Client: What chemical problem does this site pose?

Consultant: The target, a WXG100 family type VII secretion target from Nocardia, presents leucines and aromatic rings among charged residues and glycine-rich loops. A binder must cover that oily surface while accommodating its polar neighbours. Every structure here is computed, and each binding change is a prediction rather than a measurement.

Client: The target sequence is: MVDRVEVDPDQLERASVVTQELSDSVQGVGDRLRSRLEGLEDESNGQPWGDDTFGSKFVNGEDNNGYGTSKPNLLDGVDGISGTFNSFAVGQRDAVNELRSMDEQF

The starting minibinder is: MEVRGRRTEEGVTVEIEVGGRVYRRFFPKGEKSRNSGRNVFLFLVRAVLSPDASDEEIRKAFREVRDFVYLN

Structure prediction before any mutation:
Amino acid sequence: MVDRVEVDPDQLERASVVTQELSDSVQGVGDRLRSRLEGLEDESNGQPWGDDTFGSKFVNGEDNNGYGTSKPNLLDGVDGISGTFNSFAVGQRDAVNELRSMDEQF
Amino acid sequence: MEVRGRRTEEGVTVEIEVGGRVYRRFFPKGEKSRNSGRNVFLFLVRAVLSPDASDEEIRKAFREVRDFVYLN
């Protein structure tokens, strides 16, 4: 066993920055989508898809598979993906800190 | 922002042009697909997320796209 760690902490740190940027980007998309849909759904302006037969098909679909189910599933999925990337980035940063701490001991 | 549709005997191809980009999707004829509302929504997400579209344009896009798909 060699005494040196073979992972370059600077490369790992750059990877962690990219991973966190992905997390932030995904969260930003989710936040923007949520905010815009909430604004479009304001009842004072009426529903963007209408309240006629076509609007009902859009919202309900054929088997509860329209907008009403798909919107929360998509938004929750985006939040989940963002959280996963964040967890990866945190783990990478922790590893970088450990690697640099080992180098500084000597 | 502009919404366009091209009809054939097989269905309708709907386009959204916004911010210099064109997004296109084919919707087969008939509304018997179980995820028709889902697929219409997922297509419209491109307009909803566009920084170049106003809320008014997005509301209009919802109506125009649903009309192309459900009049098909």

Each trial modifies the template, the best binder so far. What comes of Glu31→Phe, Val48→Asn and Tyr70→Leu?

Consultant: They are predicted to diminish binding sharply, leaving no reliable pose. In the template, Val48 on the binder's first helix rests against target Leu33, Arg36 and Leu37, while Tyr70 on its second covers target Phe54, Lys57 and Phe58. Polar asparagine and the missing ring could both hurt. Glu31 has no steady contact.

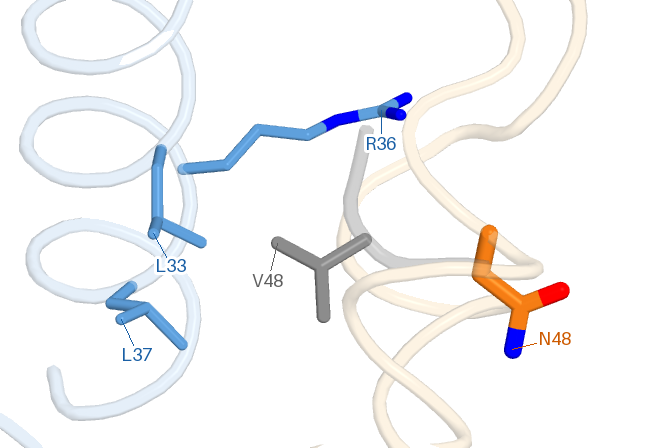
Val48→Asn, overlaid on the template's pose, with target Leu33, Arg36 and Leu37; old side chains are gray, new ones orange and target residues blue. Throughout, dashed lines are the polar contacts of just the one model drawn; the discussion ignores those that don't recur across predictions.

Client: And Lys32→Arg with Leu71→Glu?

Consultant: Predicted binding is essentially unchanged, so the template stays. Position 32 makes no lasting contact either way, and glutamate touches target Phe54 as leucine does, perhaps through its methylene groups.

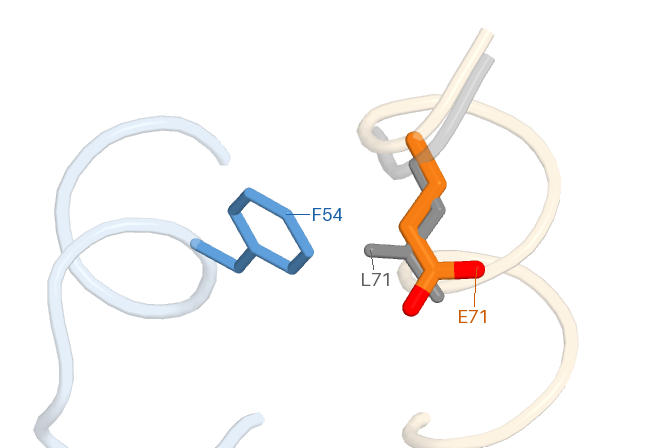
Leu71→Glu beside target Phe54.

Client: What about Ser33→Thr, Gly37→Pro and Phe62→Leu?

Consultant: Together they are predicted to diminish binding greatly. Binder Phe62 lies against target Pro48, Trp49 and Phe58, and leucine loses Phe58. Proline gains contact with target Phe58, Gly61 and Gly66, but may strain the first helix. Position 33 hardly participates.

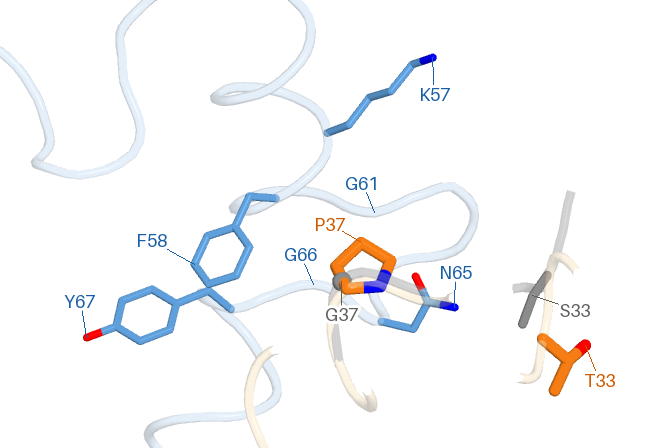
Gly37→Pro and Ser33→Thr near target Phe58, Gly61 and Gly66.

Client: How do Glu31→Lys, Phe41→Leu and Arg59→Ile fare?

Consultant: They are expected to diminish binding severely. Leucine at 41 keeps target Tyr67, Ser70 and Lys71 but loses Leu37, Phe58 and Leu74. Isoleucine cannot make Arg59's hydrogen bonds to the backbone of target Leu40 and Gly46. Either loss could matter, while Lys31 only grazes the target.

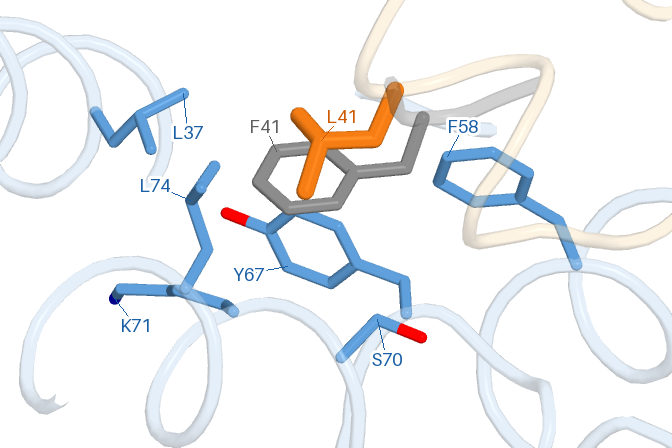
Phe41→Leu among target Leu37, Phe58, Tyr67 and Leu74.

Client: And Phe41→Leu paired with Gly37→Lys?

Consultant: This pair is predicted to diminish binding. Lysine forms a salt bridge with target Glu62, but leucine again misses target Leu37 and Phe58, and binder Arg38 loses its backbone hydrogen bond to target Asn65. The added charge pair apparently cannot compensate.

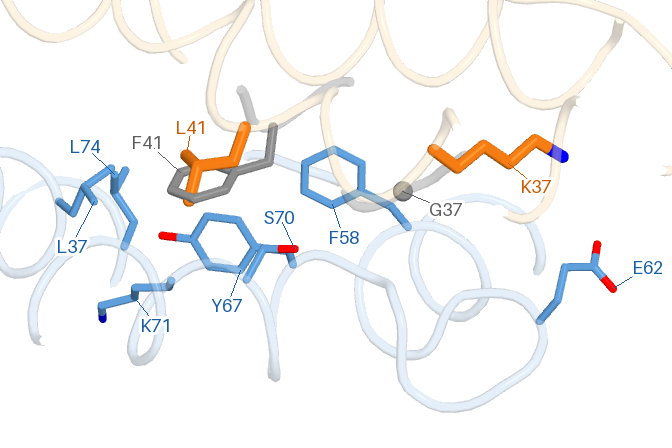
Phe41→Leu and Gly37→Lys with target Leu37, Phe58 and Glu62.

Client: What follows from Ala53→Leu, Phe62→Leu and Arg63→Lys?

Consultant: The set is predicted to diminish binding, though the contacts do not show why. Loop position 53 keeps its backbone hydrogen bond to target Arg36, Leu62 retains the ring's partners, and Lys63 settles against target Pro48. Leucine may simply fill the space less well.

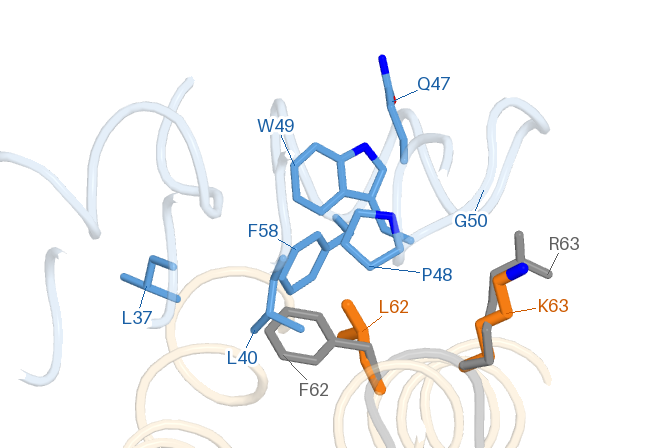
Phe62→Leu and Arg63→Lys near target Pro48, Trp49 and Phe58.

Client: What about Val48→Thr, Phe62→Pro and Arg66→Glu?

Consultant: These are predicted to diminish binding drastically, with no dependable pose. Binder Arg66 normally hydrogen-bonds to the backbone of target Trp49 and pairs with target Asp52, which glutamate would probably repel. Proline may also disrupt the second helix, and threonine brings a hydroxyl to an oily patch.

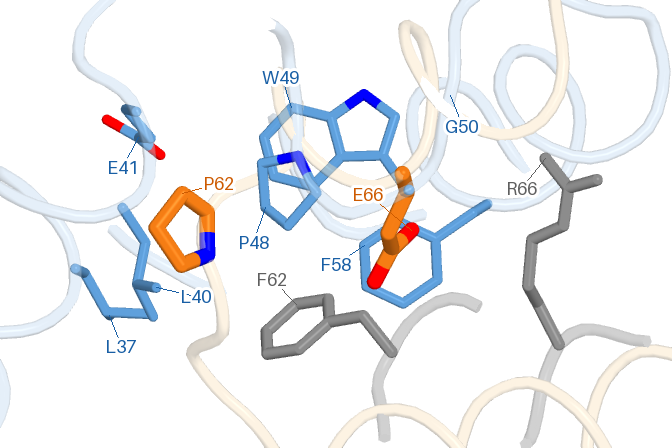
Phe62→Pro and Arg66→Glu, overlaid on the template's pose, with target Pro48, Trp49 and Phe58.

Client: And Asn35→Ile with Asp55→Met?

Consultant: Modelled binding holds about level, so neither is kept. Methionine trades aspartate's salt bridge with target Arg36 for packing against target Arg36 and Gly39, while still touching Leu40. That bridge therefore looks replaceable. Position 35 remains peripheral.

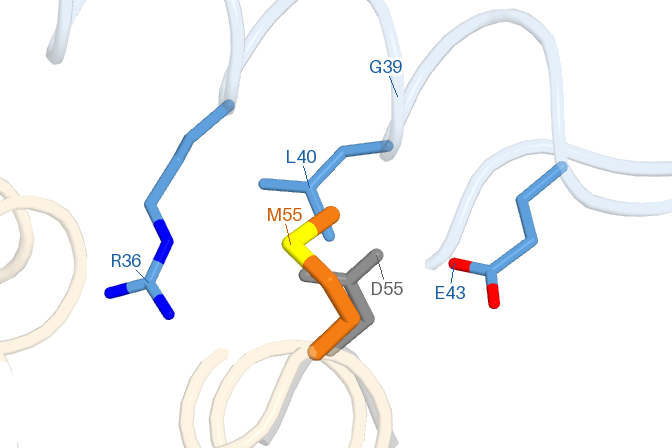
Asp55→Met beside target Arg36, Gly39 and Leu40.

Client: How about Arg38→Phe and Phe41→Ile?

Consultant: They leave predicted binding much the same, and the template stands. Isoleucine loses target Leu37 and Phe58, but the new Phe38 reaches target Leu74, and binder Gly37 takes over the backbone bond to target Asn65. These gains may offset the smaller side chain at 41.

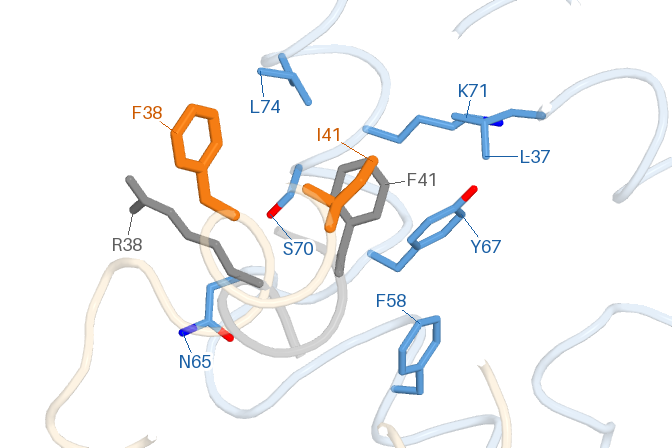
Phe41→Ile and Arg38→Phe with target Leu37, Phe58, Asn65 and Leu74.

Client: What happens with Gly37→Tyr, Arg38→Ile and Val40→Leu?

Consultant: The trio is predicted to diminish binding substantially. Tyrosine meets target Lys57, Phe58 and Gly61, but position 38 loses its bond to target Asn65, and binder Phe41 slips off target Ser70 and Lys71. Bulk at 37 may displace the helix. Leucine at 40 keeps valine's contact with target Phe58.

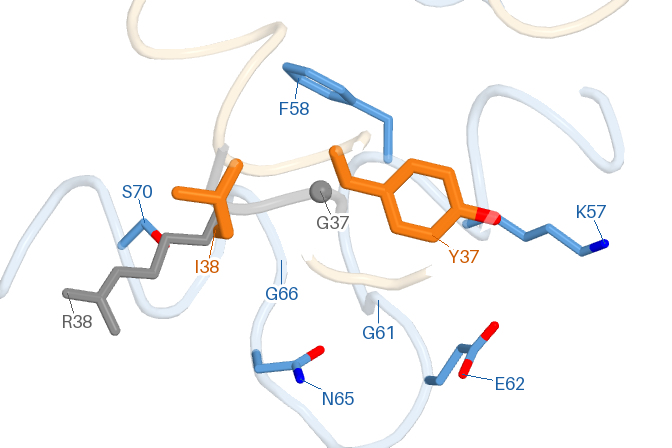
Gly37→Tyr and Arg38→Ile near target Lys57, Phe58, Gly61 and Asn65.

Client: And Asn35→Arg with Val48→Gln?

Consultant: They are expected to diminish binding steeply, and no trustworthy pose emerges. Since binder Asn35 only brushes target Asn65, the likelier cause is glutamine's polar amide facing the target's leucines.

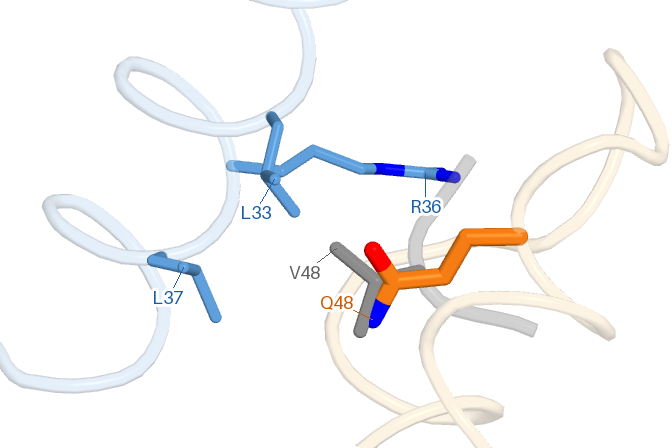
Val48→Gln, overlaid on the template's pose, with target Leu33, Arg36 and Leu37.

Client: What about Asn35→Gln, Val48→Trp and Arg59→Tyr?

Consultant: These too are predicted to diminish binding heavily, without a credible pose. Tryptophan is hydrophobic but may be too large for valine's place, and tyrosine is unlikely to reproduce arginine's bonds to the target backbone.

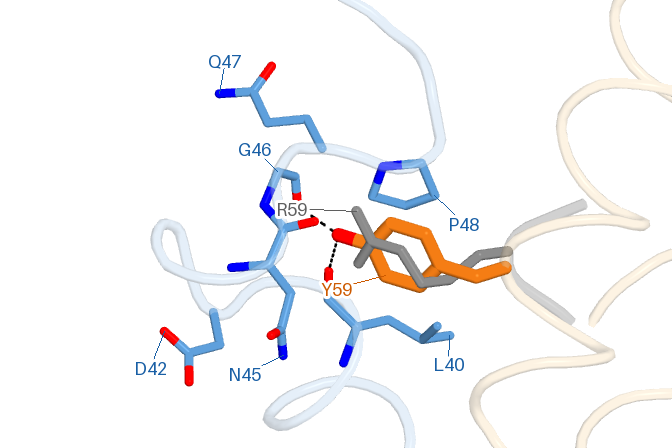
Arg59→Tyr near target Leu40, Gly46 and Pro48.

Client: How do Asp55→Gln, Ile58→Leu and Lys60→Arg turn out?

Consultant: They are predicted to boost binding, and all three enter the template. Glutamine gives up the salt bridge to target Arg36 and hydrogen-bonds to the backbone of target Gly39. Leu58 leaves target Arg36 but stays on Leu40, which binder Phe62 now also reaches. Position 60 has no stable contact. Better packing around target Leu40 may explain the gain, though no single substitution can be credited.

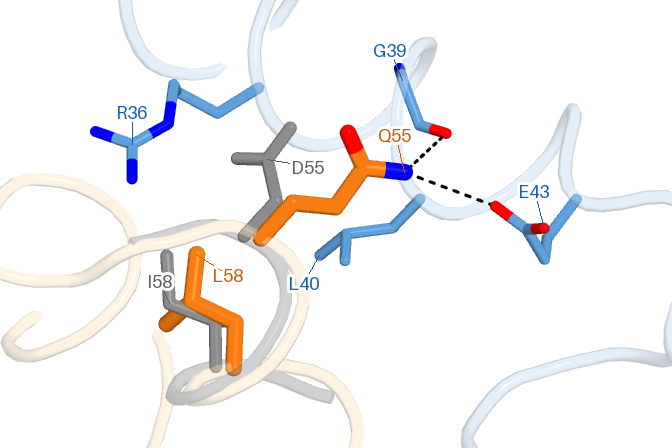
Asp55→Gln and Ile58→Leu with target Arg36, Gly39 and Leu40.

Client: And Val48→Arg with Arg63→Phe?

Consultant: The pair is predicted to diminish binding markedly, leaving the pose uncertain. Arginine at 48 would put a positive charge beside target Arg36 and the leucines, while phenylalanine removes the side chain that probably supplies Arg63's hydrogen bond to target Pro48.

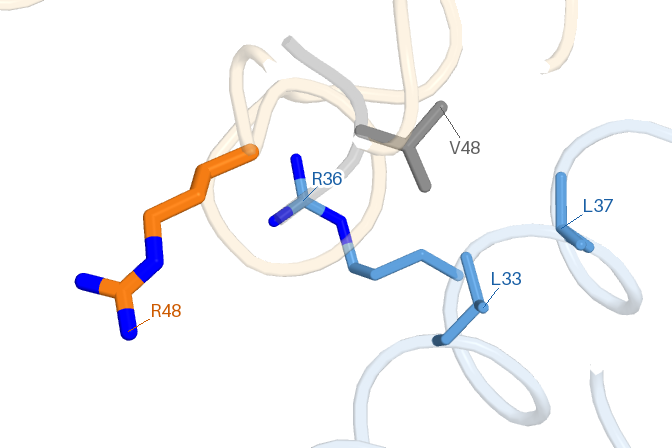
Val48→Arg, overlaid on the template's pose, with target Leu33, Arg36 and Leu37.

Client: What comes of Val40→Met and Arg46→Gln?

Consultant: Both join the template, as together they are predicted to boost binding. Methionine lies against target Phe58 as valine does, and position 46 has no persistent contact. Binder Leu44 and Val45 gain target Phe58 and Leu74 respectively, while binder Phe41 loses Phe58. Flexible methionine may let the helix reseat, but the cause is not isolated.

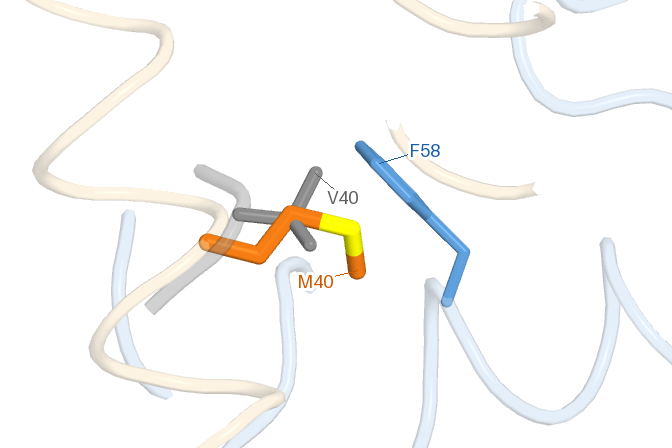
Val40→Met beside target Phe58.

Client: How about Phe62→Trp and Asp67→Glu?

Consultant: They are predicted to diminish binding considerably. Tryptophan keeps the ring's partners and adds target Leu37, and glutamate reaches target Phe54, yet binder Arg63 comes away from target Trp49 and Gly50. Crowding is possible, but the contacts do not account for so large a drop.

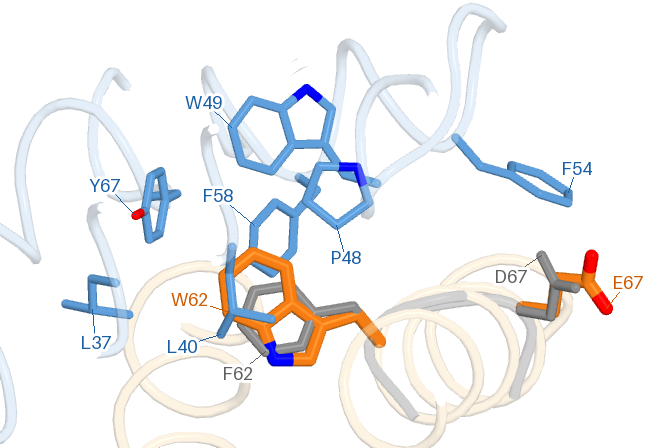
Phe62→Trp and Asp67→Glu with target Leu37, Trp49 and Phe54.

Client: And Leu44→Ile, Val48→Ile and Tyr70→Gln?

Consultant: This combination is expected to diminish binding strongly. Positions 44 and 70 both lose target Phe58, and glutamine also gives up tyrosine's packing and backbone bond with target Lys57. Ile48 trades target Leu37 for Leu40. Uncovering target Phe58 is a plausible cause.

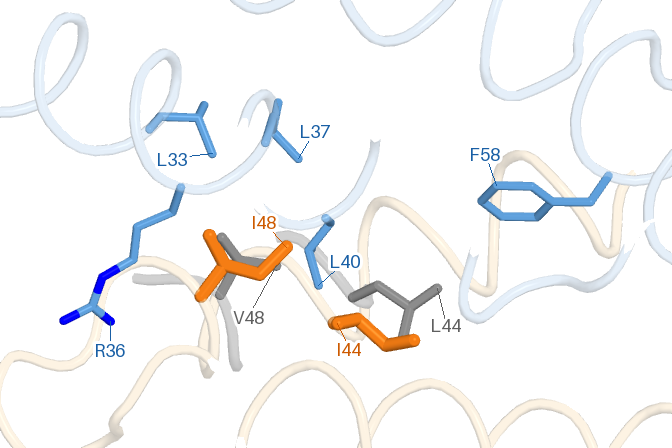
Val48→Ile and Leu44→Ile with target Leu33, Leu37, Leu40 and Phe58.

Client: What about Pro51→Thr, Phe62→Thr and Arg63→Phe?

Consultant: They are predicted to diminish binding by a wide margin. Thr51 adds backbone hydrogen bonds with target Arg32 and Arg36, but Thr62 loses target Leu40, Pro48 and Tyr67, probably leaving a gap. Phe63 keeps arginine's packing without its bond to target Pro48.

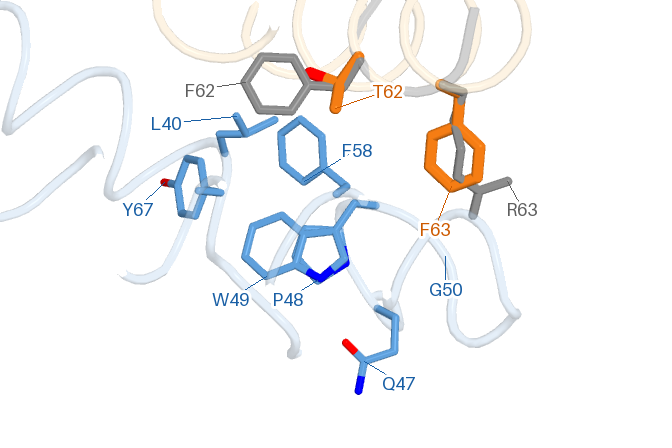
Phe62→Thr and Arg63→Phe near target Leu40, Pro48, Trp49 and Tyr67.

Client: Which design is best overall?

Consultant: The template carrying Val40→Met, Arg46→Gln, Asp55→Gln, Ile58→Leu and Lys60→Arg is predicted to bind far better than the start, with a confidently modelled interface. Its sequence is: MEVRGRRTEEGVTVEIEVGGRVYRRFFPKGEKSRNSGRNMFLFLVQAVLSPDASQEELRRAFREVRDFVYLN

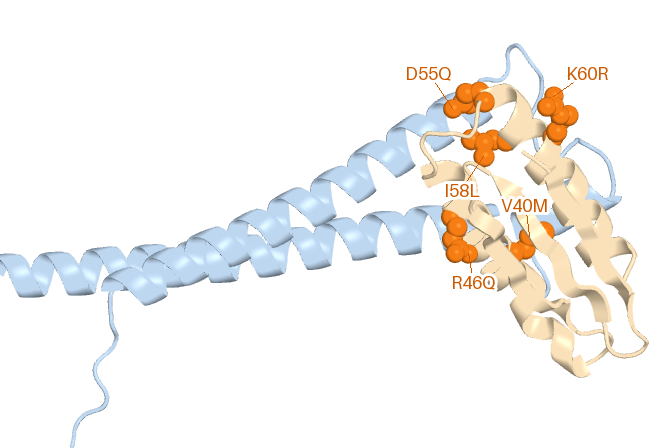
The final complex, with the target pale blue, the binder pale orange and side chains differing from the start as orange spheres.

Client: So what does this target want from a binder?

Consultant: The predictions favor a closely fitted hydrophobic core. On the binder, that means compact Val48 against target Leu33 and Leu37, Phe62 against target Pro48 and Trp49, and Met40, Leu44 and Tyr70 around target Phe58. Phe41 covers target Tyr67 and Leu74, although isoleucine is tolerated there alongside Phe38.

Around that core, they favor binder arginines at 59, 63 and 66 bonding to the target's loop backbone, with Arg66 also pairing with target Asp52. Binder Gln55 and Leu58 suit target Leu40, and position 55 needs no salt bridge.

They disfavor polar or bulky residues at binder position 48, smaller or larger ones at 62, replacing Gly37, and losing Tyr70's ring. Since the substitutions come in groups, these preferences remain inferences.